User: The target is a bacterial methylated-DNA--protein-cysteine methyltransferase: MSAVQVSHQVWDRAWQMVETRKPAADMLFVYAVRTTGIYCRPSCPSRRPLRTSVEFFATSELAERAGYRACKRCAPGEAHPQAHMLTQACDYIERNIDTTIKLDKLGKIVGLSAFHTQRLFRRYLGISPRQYQQARRMEHFRKNLLTNDNVTTAMYESGFASSSRLYETANEHLGMTPTEYRRGGKDVVIRYTIVDSPLGKMLVAATDAGLCLVAFGSLETELEDELASRFPASDSRRDEANLGLMVKQILTQMTEHPVALELPLDVRATAFQRRVWKALRRIPRGQTRTYSQIAQEIGQPTAVRAVARACATNPVALVVPCHRVIGSDGALTGYRWGVERKKKLLELESVPAK

The starting minibinder is: SKEEEDKLDAELIFEIFKLQFKVKYKRLKDEYDALPDSEENKKKKDKLLKKMNYAVDLYNEHYEAYKNFKETGDPYYIDEMMKLVDKLLQIDYQ

In silico complex, binder last:
């Protein structure tokens, strides 16, 4: 059984989605009936079974592995063509965000009439295609205002933010070395250890190519869960012996006598993230920079919020010293492992360099 | 309460997406590994690698959206998580 590890309240919420016929549930899970041996889409028109007879699965493949067979009435093992059509329509809207999109043109893109296209949007998103486009335009405008001082530039750039990738094209990202391809793969062995530190528990994880995670937390289970969530397809093995020197070097960063860190990294990053993190590694101990100063250093002085996001996505605490970047007024605005840990790190580093 | 319902929805969506990603990624990788390294298969293997990398990118973005929801409570991030579920499902149709 490939069980989702959640509370019974979460499963009761999933059943509420089925009972109220929430259209989004069809994209999330199938439900299986123990008494019949059949699994169904949440939208199945058949009579609902008793909640106590129901088991949930994230995919039809998992339900079939558990011995259930597909309902012939709702065909849950097949791809959901309406959800796929919706994605195509939304992608077209994103690519053409700055134009007026006629409903019959959108219908031709997805193979539906204008009427059925509008019904598709209302069913799955609760709004019309025009309302969807307006919401997306406003969201892009708000985001671009935060990264640009020029309103005209922010509006112009809103038409190109059609993917959740923020700073790189897919081609540049996919052109990186085979190491990036192996991060999420089963062929990657990740060795890790968890040690005590002045900031609580510290997890250090590495592949054969280098460090891939340095994180702080209160409990070992929290850190192990973060490792598993970050590298869900990799083989993770606890191995204190082979990481000892690396851990010792990292731990010295929180003492009065730090050693120079010359640790190779094996992290997945966009070209923009790499530029930011390289600039962060140049910040000497005991000094800070503002987000604006980093943006200027990398030659993109208007990209202040993008710099902040790159700092927030840093996978290797201390080695990439994102704690040394602060707001222009000296504010400690955020740290991936908590503002209190950032404050303590800066206090530890204020010892004069002699 | 509405805030409690949002927390349950976000947790459900994240845990479900994690399993959807694992199943999708394993299928793509098995398909990739089953193709011999040859000039005939090079184009097909390159397309599979692009899909695998795209799936990883979707997972990372989903994870970050969930983390942002936990920090802010803003239901905007639940909507972002659902968009990423849809994109993961779309991979089979490219």
């Amino acid at each position: 059984m490939s069980a989702v590890q959640v509370s019974h309240q979460v499963w009761d919420r999933a059943w509420q989605m089925v009972e109220t016929r929430k259209p989004a549930a069809d994209m999330l899970f199938v439900y299986a009936v123990r008494t019949t041996g059949i699994y169904c889409r949440p939208s199945c028109p058949s009579r609902r079974p008793l909640r106590t007879s129901v088991e949930f699965f994230a995919t039809s493949e998992l339900a079939e592995r558990a011995g259930y067979r597909a309902c012939k009435r709702c065909a849950p093992g097949e791809a959901h063509p309406q959800a796929h059509m919706l994605t195509q329509a939304c992608d077209y809207i994103e690519r053409n965000i700055d134009t007026t999109i006629k409903l019959d043109k959108l219908g031709k893109i997805v193979g539906l009439s204008a009427f059925h296209t509008q019904r598709l949007f209302r069913r799955y998103l609760g709004i019309s295609p025009r309302q969807y486009q307006q919401a997306r335009r406003m969201e892009h405008f708000r985001k671009n205002l935060l990264t640009n001082d020029n309103v005209t530039t922010a509006m112009y750039e809103s038409g190109f933010a059609s993917s959740s990738r923020l700073y790189e094209t897919a081609n540049e990202h996919l052109g990186m070395t085979p190491t990036e391809y192996r991060r999420g793969g089963k062929d990657v062995v990740i060795r890790y250890t968890i040690v005590d530190s002045p900031l609580g528990k510290m997890l250090v994880a590495a592949t054969d190519a280098g460090l891939c995670l340095v994180a702080f937390g209160s409990l070992e289970t929290e850190l192990e869960d973060e490792l598993a969530s970050r590298f869900p397809a990799s083989d993770s093995r606890r191995d204190e012996a082979n990481l000892g020197l690396m851990v010792k070097q990292i731990l010295t960063q929180m003492t009065e006598h730090p050693v120079a860190l010359e640790l190779p990294l094996d992290v997945r990053a966009t070209a923009f993230q790499r530029r930011v993190w390289k600039a962060l590694r140049r910040i000497p101990r005991g000094q800070t920079r503002t987000y604006s100063q980093i943006a200027q250093e990398i030659g993109q002085p208007t990209a202040v919020r993008a710099v902040a996001r790159a700092c927030a996505t840093n996978p290797v605490a201390l080695v990439v010293p994102c704690h040394r970047v602060i707001g222009s007024d000296g504010a400690l605005t955020g740290y991936r492992w908590g503002v209190e840990r950032k404050k303590k790190l800066l206090e530890l580093e204020s010892v004069p360099a002699k | 309460s509405k805030e409690e319902e949002d927390k349950l929805d976000a947790e459900l969506i994240f845990e479900i997406f994690k399993l959807q990603f694992k199943v999708k990624y394993k299928r793509l990788k098995d398909e990739y590994d089953a193709l011999p390294d040859s000039e005939e298969n090079k184009k097909k293997k390159d397309k599979l690698l692009k899909k695998m990398n795209y799936a990883v990118d979707l997972y990372n973005e989903h994870y970050e959206a969930y983390k942002n929801f936990k920090e802010t409570g803003d239901p905007y991030y639940i909507d972002e998580m659902m968009k990423l579920v849809d994109k993961l499902l779309q991979i089979d149709y490219q």

Reply: All structures and outcomes here are computed predictions, with no binding measured.

User: Is the D86->A variant predicted to be the better binder?

Reply: Yes, predicted better. In the binder's third helix, D86 lies against target M27 and hydrogen-bonds to target T87. Alanine keeps only the M27 contact, and the pose shifts. Removing a charge beside methionine may outweigh the lost bond. This variant becomes the parent sequence.

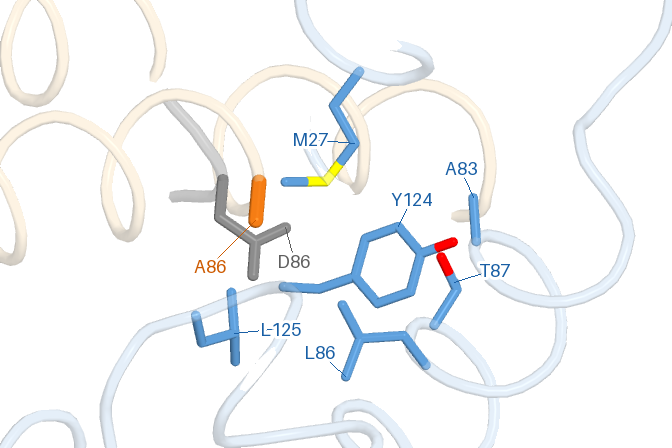
D86->A, with the old side chain gray, the new one orange, and target residues including M27 and T87 blue. Here and below, any dashes link polar atoms that lie close in one sampled model; only those that persist from model to model count as bonds in the text.

User: Suppose V23->L were present. Would binding become poorer?

Reply: No, it is predicted to be about as good. The binder shifts, and this first-helix position keeps target T59 and L62 while losing E61. Either hydrophobic side chain seems to fit, and valine stays.

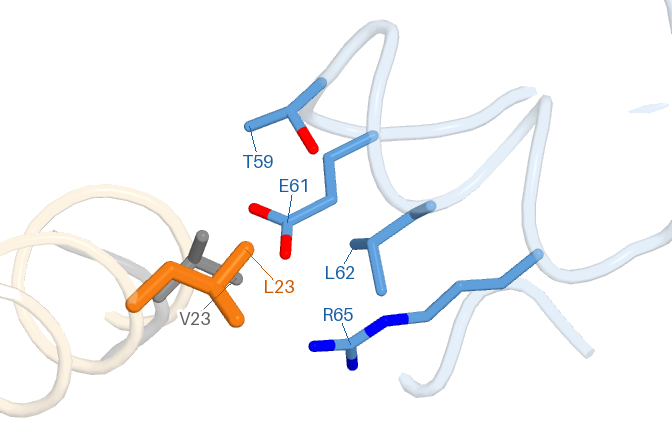
V23->L beside target T59, E61, L62 and R65.

User: Is L12->V/E15->D a poorer binder than the parent sequence?

Reply: No, it is modelled as equivalent. Both first-helix side chains shorten: position 12 keeps target V10 but trades A14 and M17 for R13, while position 15 moves from target V6 to V10. The shifted pose adds contacts that may compensate, including a salt bridge from binder E64 to target K143. Neither substitution is kept.

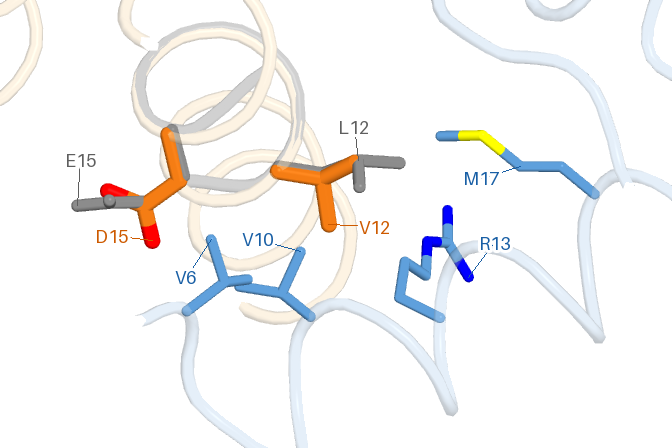
L12->V/E15->D near target V6, V10, R13 and M17, with the old binder overlaid on the new pose.

User: Does M82->G improve predicted binding?

Reply: No, it is predicted far worse. Binder M82, in the third helix, rests against target A24 and L28, whereas glycine makes no lasting contact. The substitution probably empties a hydrophobic patch and may also loosen the helix. Methionine stays.

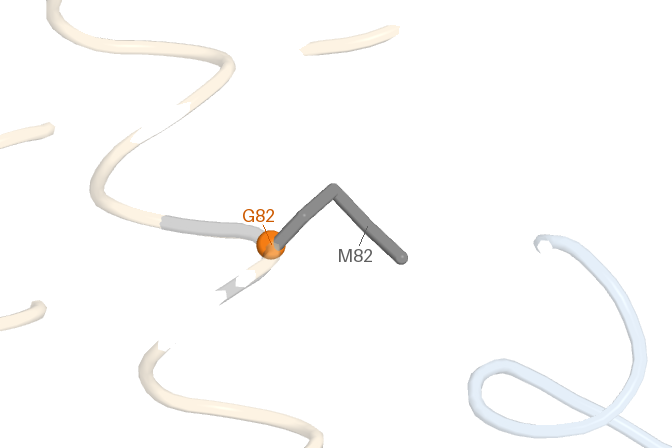
M82->G, with the old binder overlaid on the new pose and no target residue near enough to draw.

User: Would Y93->F make a poorer binder?

Reply: No, predicted binding is much as before. Tyrosine, late in the third helix, touches target A79, while phenylalanine has no stable partner. That contact appears dispensable, though binder L12 and I16 also gain target W11. The parent sequence stands.

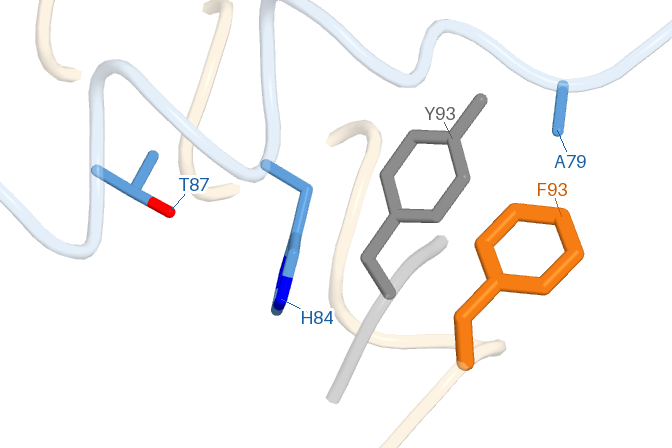
Y93->F with target A79, H84 and T87.

User: Is I13->V/V85->I poorer than the parent sequence?

Reply: No, the prediction is an equivalent binder. Binder position 13 still reaches target L28 despite shrinking, while the enlarged position 85 keeps target M27 and loses L28. The patch seems to tolerate this hydrophobic pair, though their separate effects are unknown. Neither carries forward.

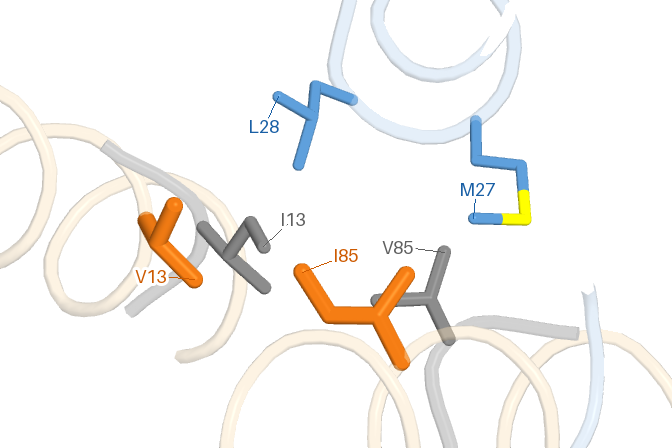
I13->V/V85->I beside target M27 and L28.

User: Is N60->R/D79->A expected to bind better?

Reply: Yes, predicted far better. Second-helix position 60 goes from grazing target R230 to grazing S229. In the third helix, aspartate only brushes target L125, whereas alanine settles against L125 and I127, nonpolar neighbours that plausibly prefer a methyl group to a charge. The pose shifts, and binder K18 gains a salt bridge to target D225. Both substitutions enter the parent sequence, and this step cannot divide the credit.

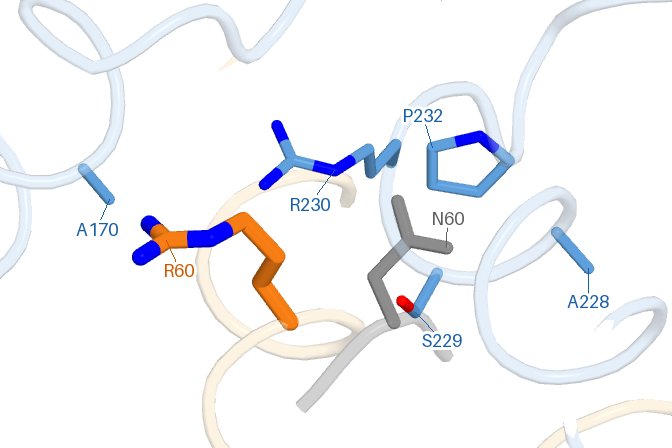
N60->R near target A228, S229, R230 and P232.

User: Suppose L19->E were added. Would binding suffer?

Reply: No, it is predicted to improve. Leucine, in the first helix, touches target A58; glutamate retains that and adds target V4. Its carbon stem may supply packing while its charge stays solvated. Binder E5 and L89 also gain target R13 and H80, respectively. The parent sequence takes this substitution.

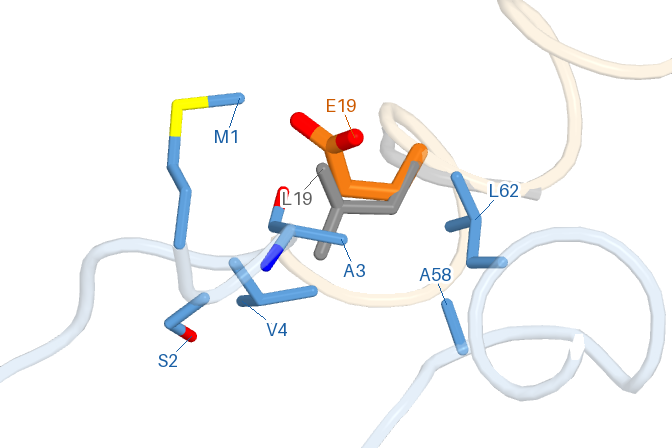
L19->E with target V4, A58 and L62.

User: Is E31->Q a poorer binder than that parent sequence?

Reply: No, it is computed to be equivalent. Neither side chain at this first-helix position holds onto the target. Binder E15 is no longer near the like-charged target D225, without evident benefit. Glutamate stays.

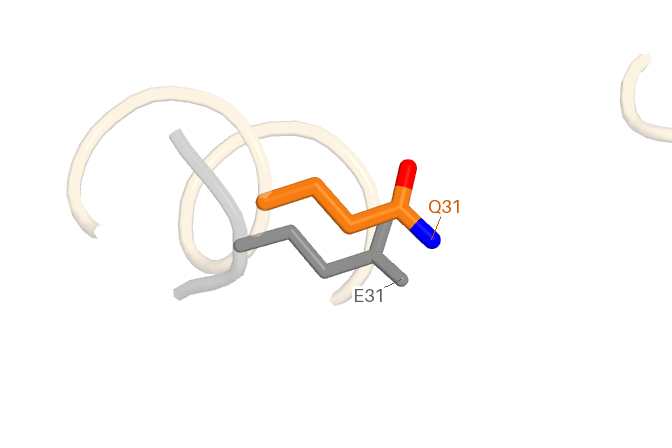
E31->Q, with no target residue close enough to show.

User: Is L49->D predicted to be the better binder?

Reply: No, predicted worse. Leucine in the second helix has no regular target partner, while aspartate forms a salt bridge with target K186, and binder K29 pairs with target D187. These gains do not explain the decline; aspartate may destabilize the helix. Leucine is retained.

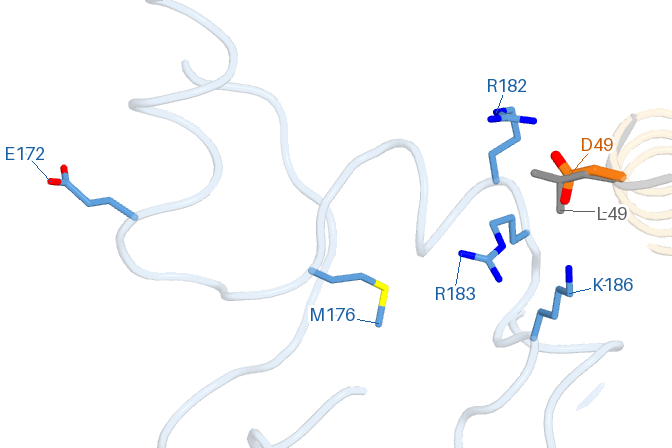
L49->D near target R182, R183 and K186.

User: With E11->H, would the binder become poorer?

Reply: Yes, poorer in the prediction. Both side chains meet target V10 from the first helix. Nearby, binder E5 loses target R13, and binder L12 trades target W11 for R13. Losing negative charge near that arginine may matter, but the contacts leave the cause unclear. Glutamate remains.

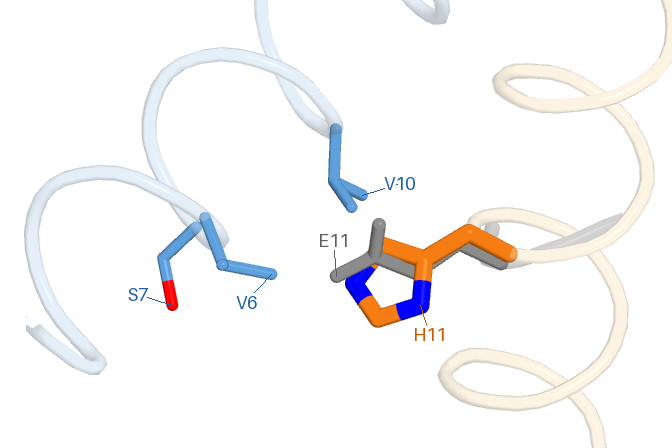
E11->H beside target V6, S7 and V10.

User: Is Y76->W poorer than the parent sequence?

Reply: No, its modelled binding is equivalent. This third-helix tyrosine contacts target Y132, A135, R136 and E139, hydrogen-bonding to R136. Tryptophan retains only packing against A135 and R136. Gains elsewhere, including a hydrogen bond from binder R60 to the target S229 backbone, may offset that. Tyrosine stays.

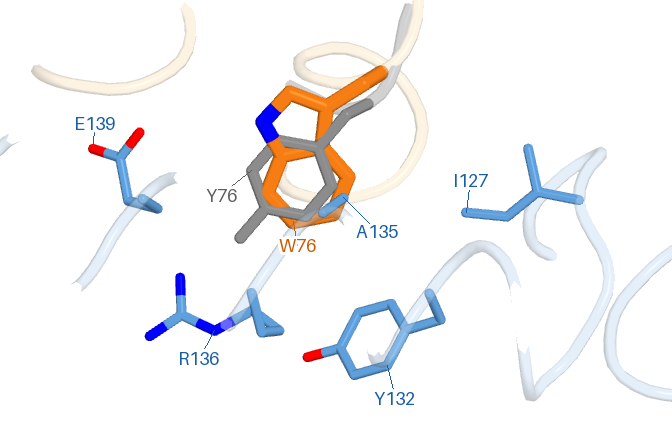
Y76->W among target Y132, A135, R136 and E139.

User: Does N53->T give a better binder?

Reply: No, predicted worse. Asparagine in the second helix skims target E172; threonine instead leans on target H173, as binder V56 now does. Added packing does not account for the loss, though threonine's beta branching may suit the helix poorly. The substitution is dropped.

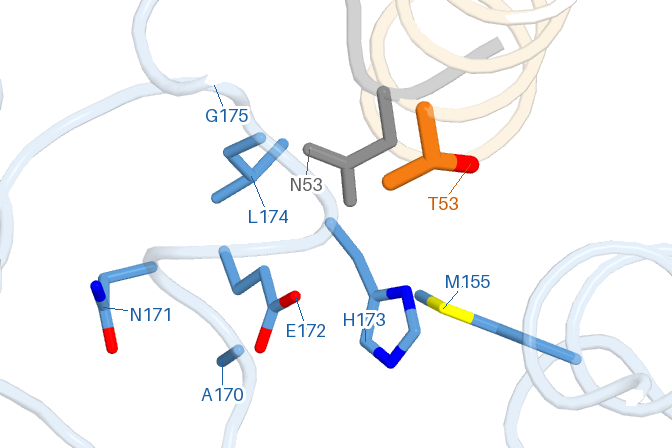
N53->T near target N171, E172 and H173.

User: Suppose Q20->F/Y63->H were present. Would binding be poorer?

Reply: Yes, it is expected to be poorer. First-helix Q20 hydrogen-bonds to the backbone of target M27, L28 and A58; phenylalanine packs there but cannot make those bonds. At second-helix position 63, histidine keeps target S229 but loses D225 and E226, including the E226 hydrogen bond. Binder K18 also loses its salt bridge. Either substitution could be responsible, and neither is kept.

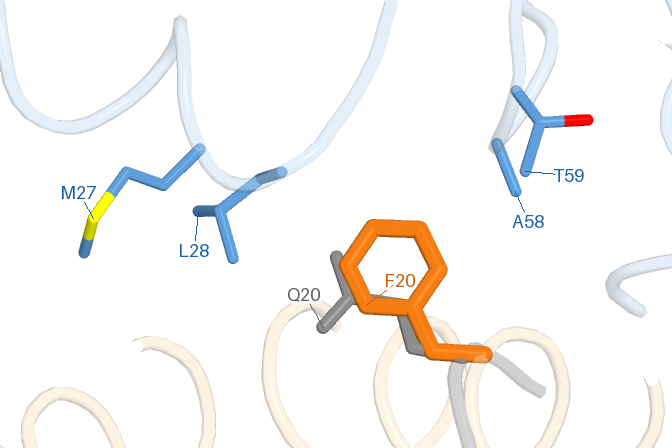
Q20->F beside target M27, L28, A58 and T59.

User: Which design ranks highest overall?

Reply: L19->E/N60->R/D79->A/D86->A, predicted to bind far better than the start, with a confidently modelled interface: SKEEEDKLDAELIFEIFKEQFKVKYKRLKDEYDALPDSEENKKKKDKLLKKMNYAVDLYREHYEAYKNFKETGDPYYIAEMMKLVAKLLQIDYQ

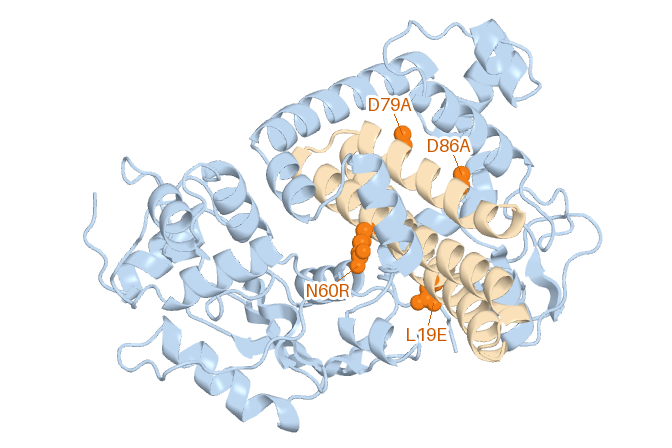
The final complex, with the target pale blue, the binder pale orange and the substituted side chains as orange spheres.

User: What does this target want from a binder?

Reply: The predictions favor hydrophobic coverage of target A24, M27 and L28, most clearly by binder M82, alongside I13, I16, V85 and L89. They favor alanine over aspartate at binder 86, alanine at 79 together with arginine at 60, and glutamate over leucine at 19.

Around that patch, the favored design places binder Q20's amide against the target backbone, hydrogen-bonds binder Y63 and Y76 to target E226 and R136, and pairs binder D9 and K18 with the oppositely charged target R13 and D225.

Similar side chains appear interchangeable at binder 23, 76 and 93. The predictions argue against M82->G above all, and against E11->H, Q20->F/Y63->H, L49->D and N53->T, even though the last two add contacts.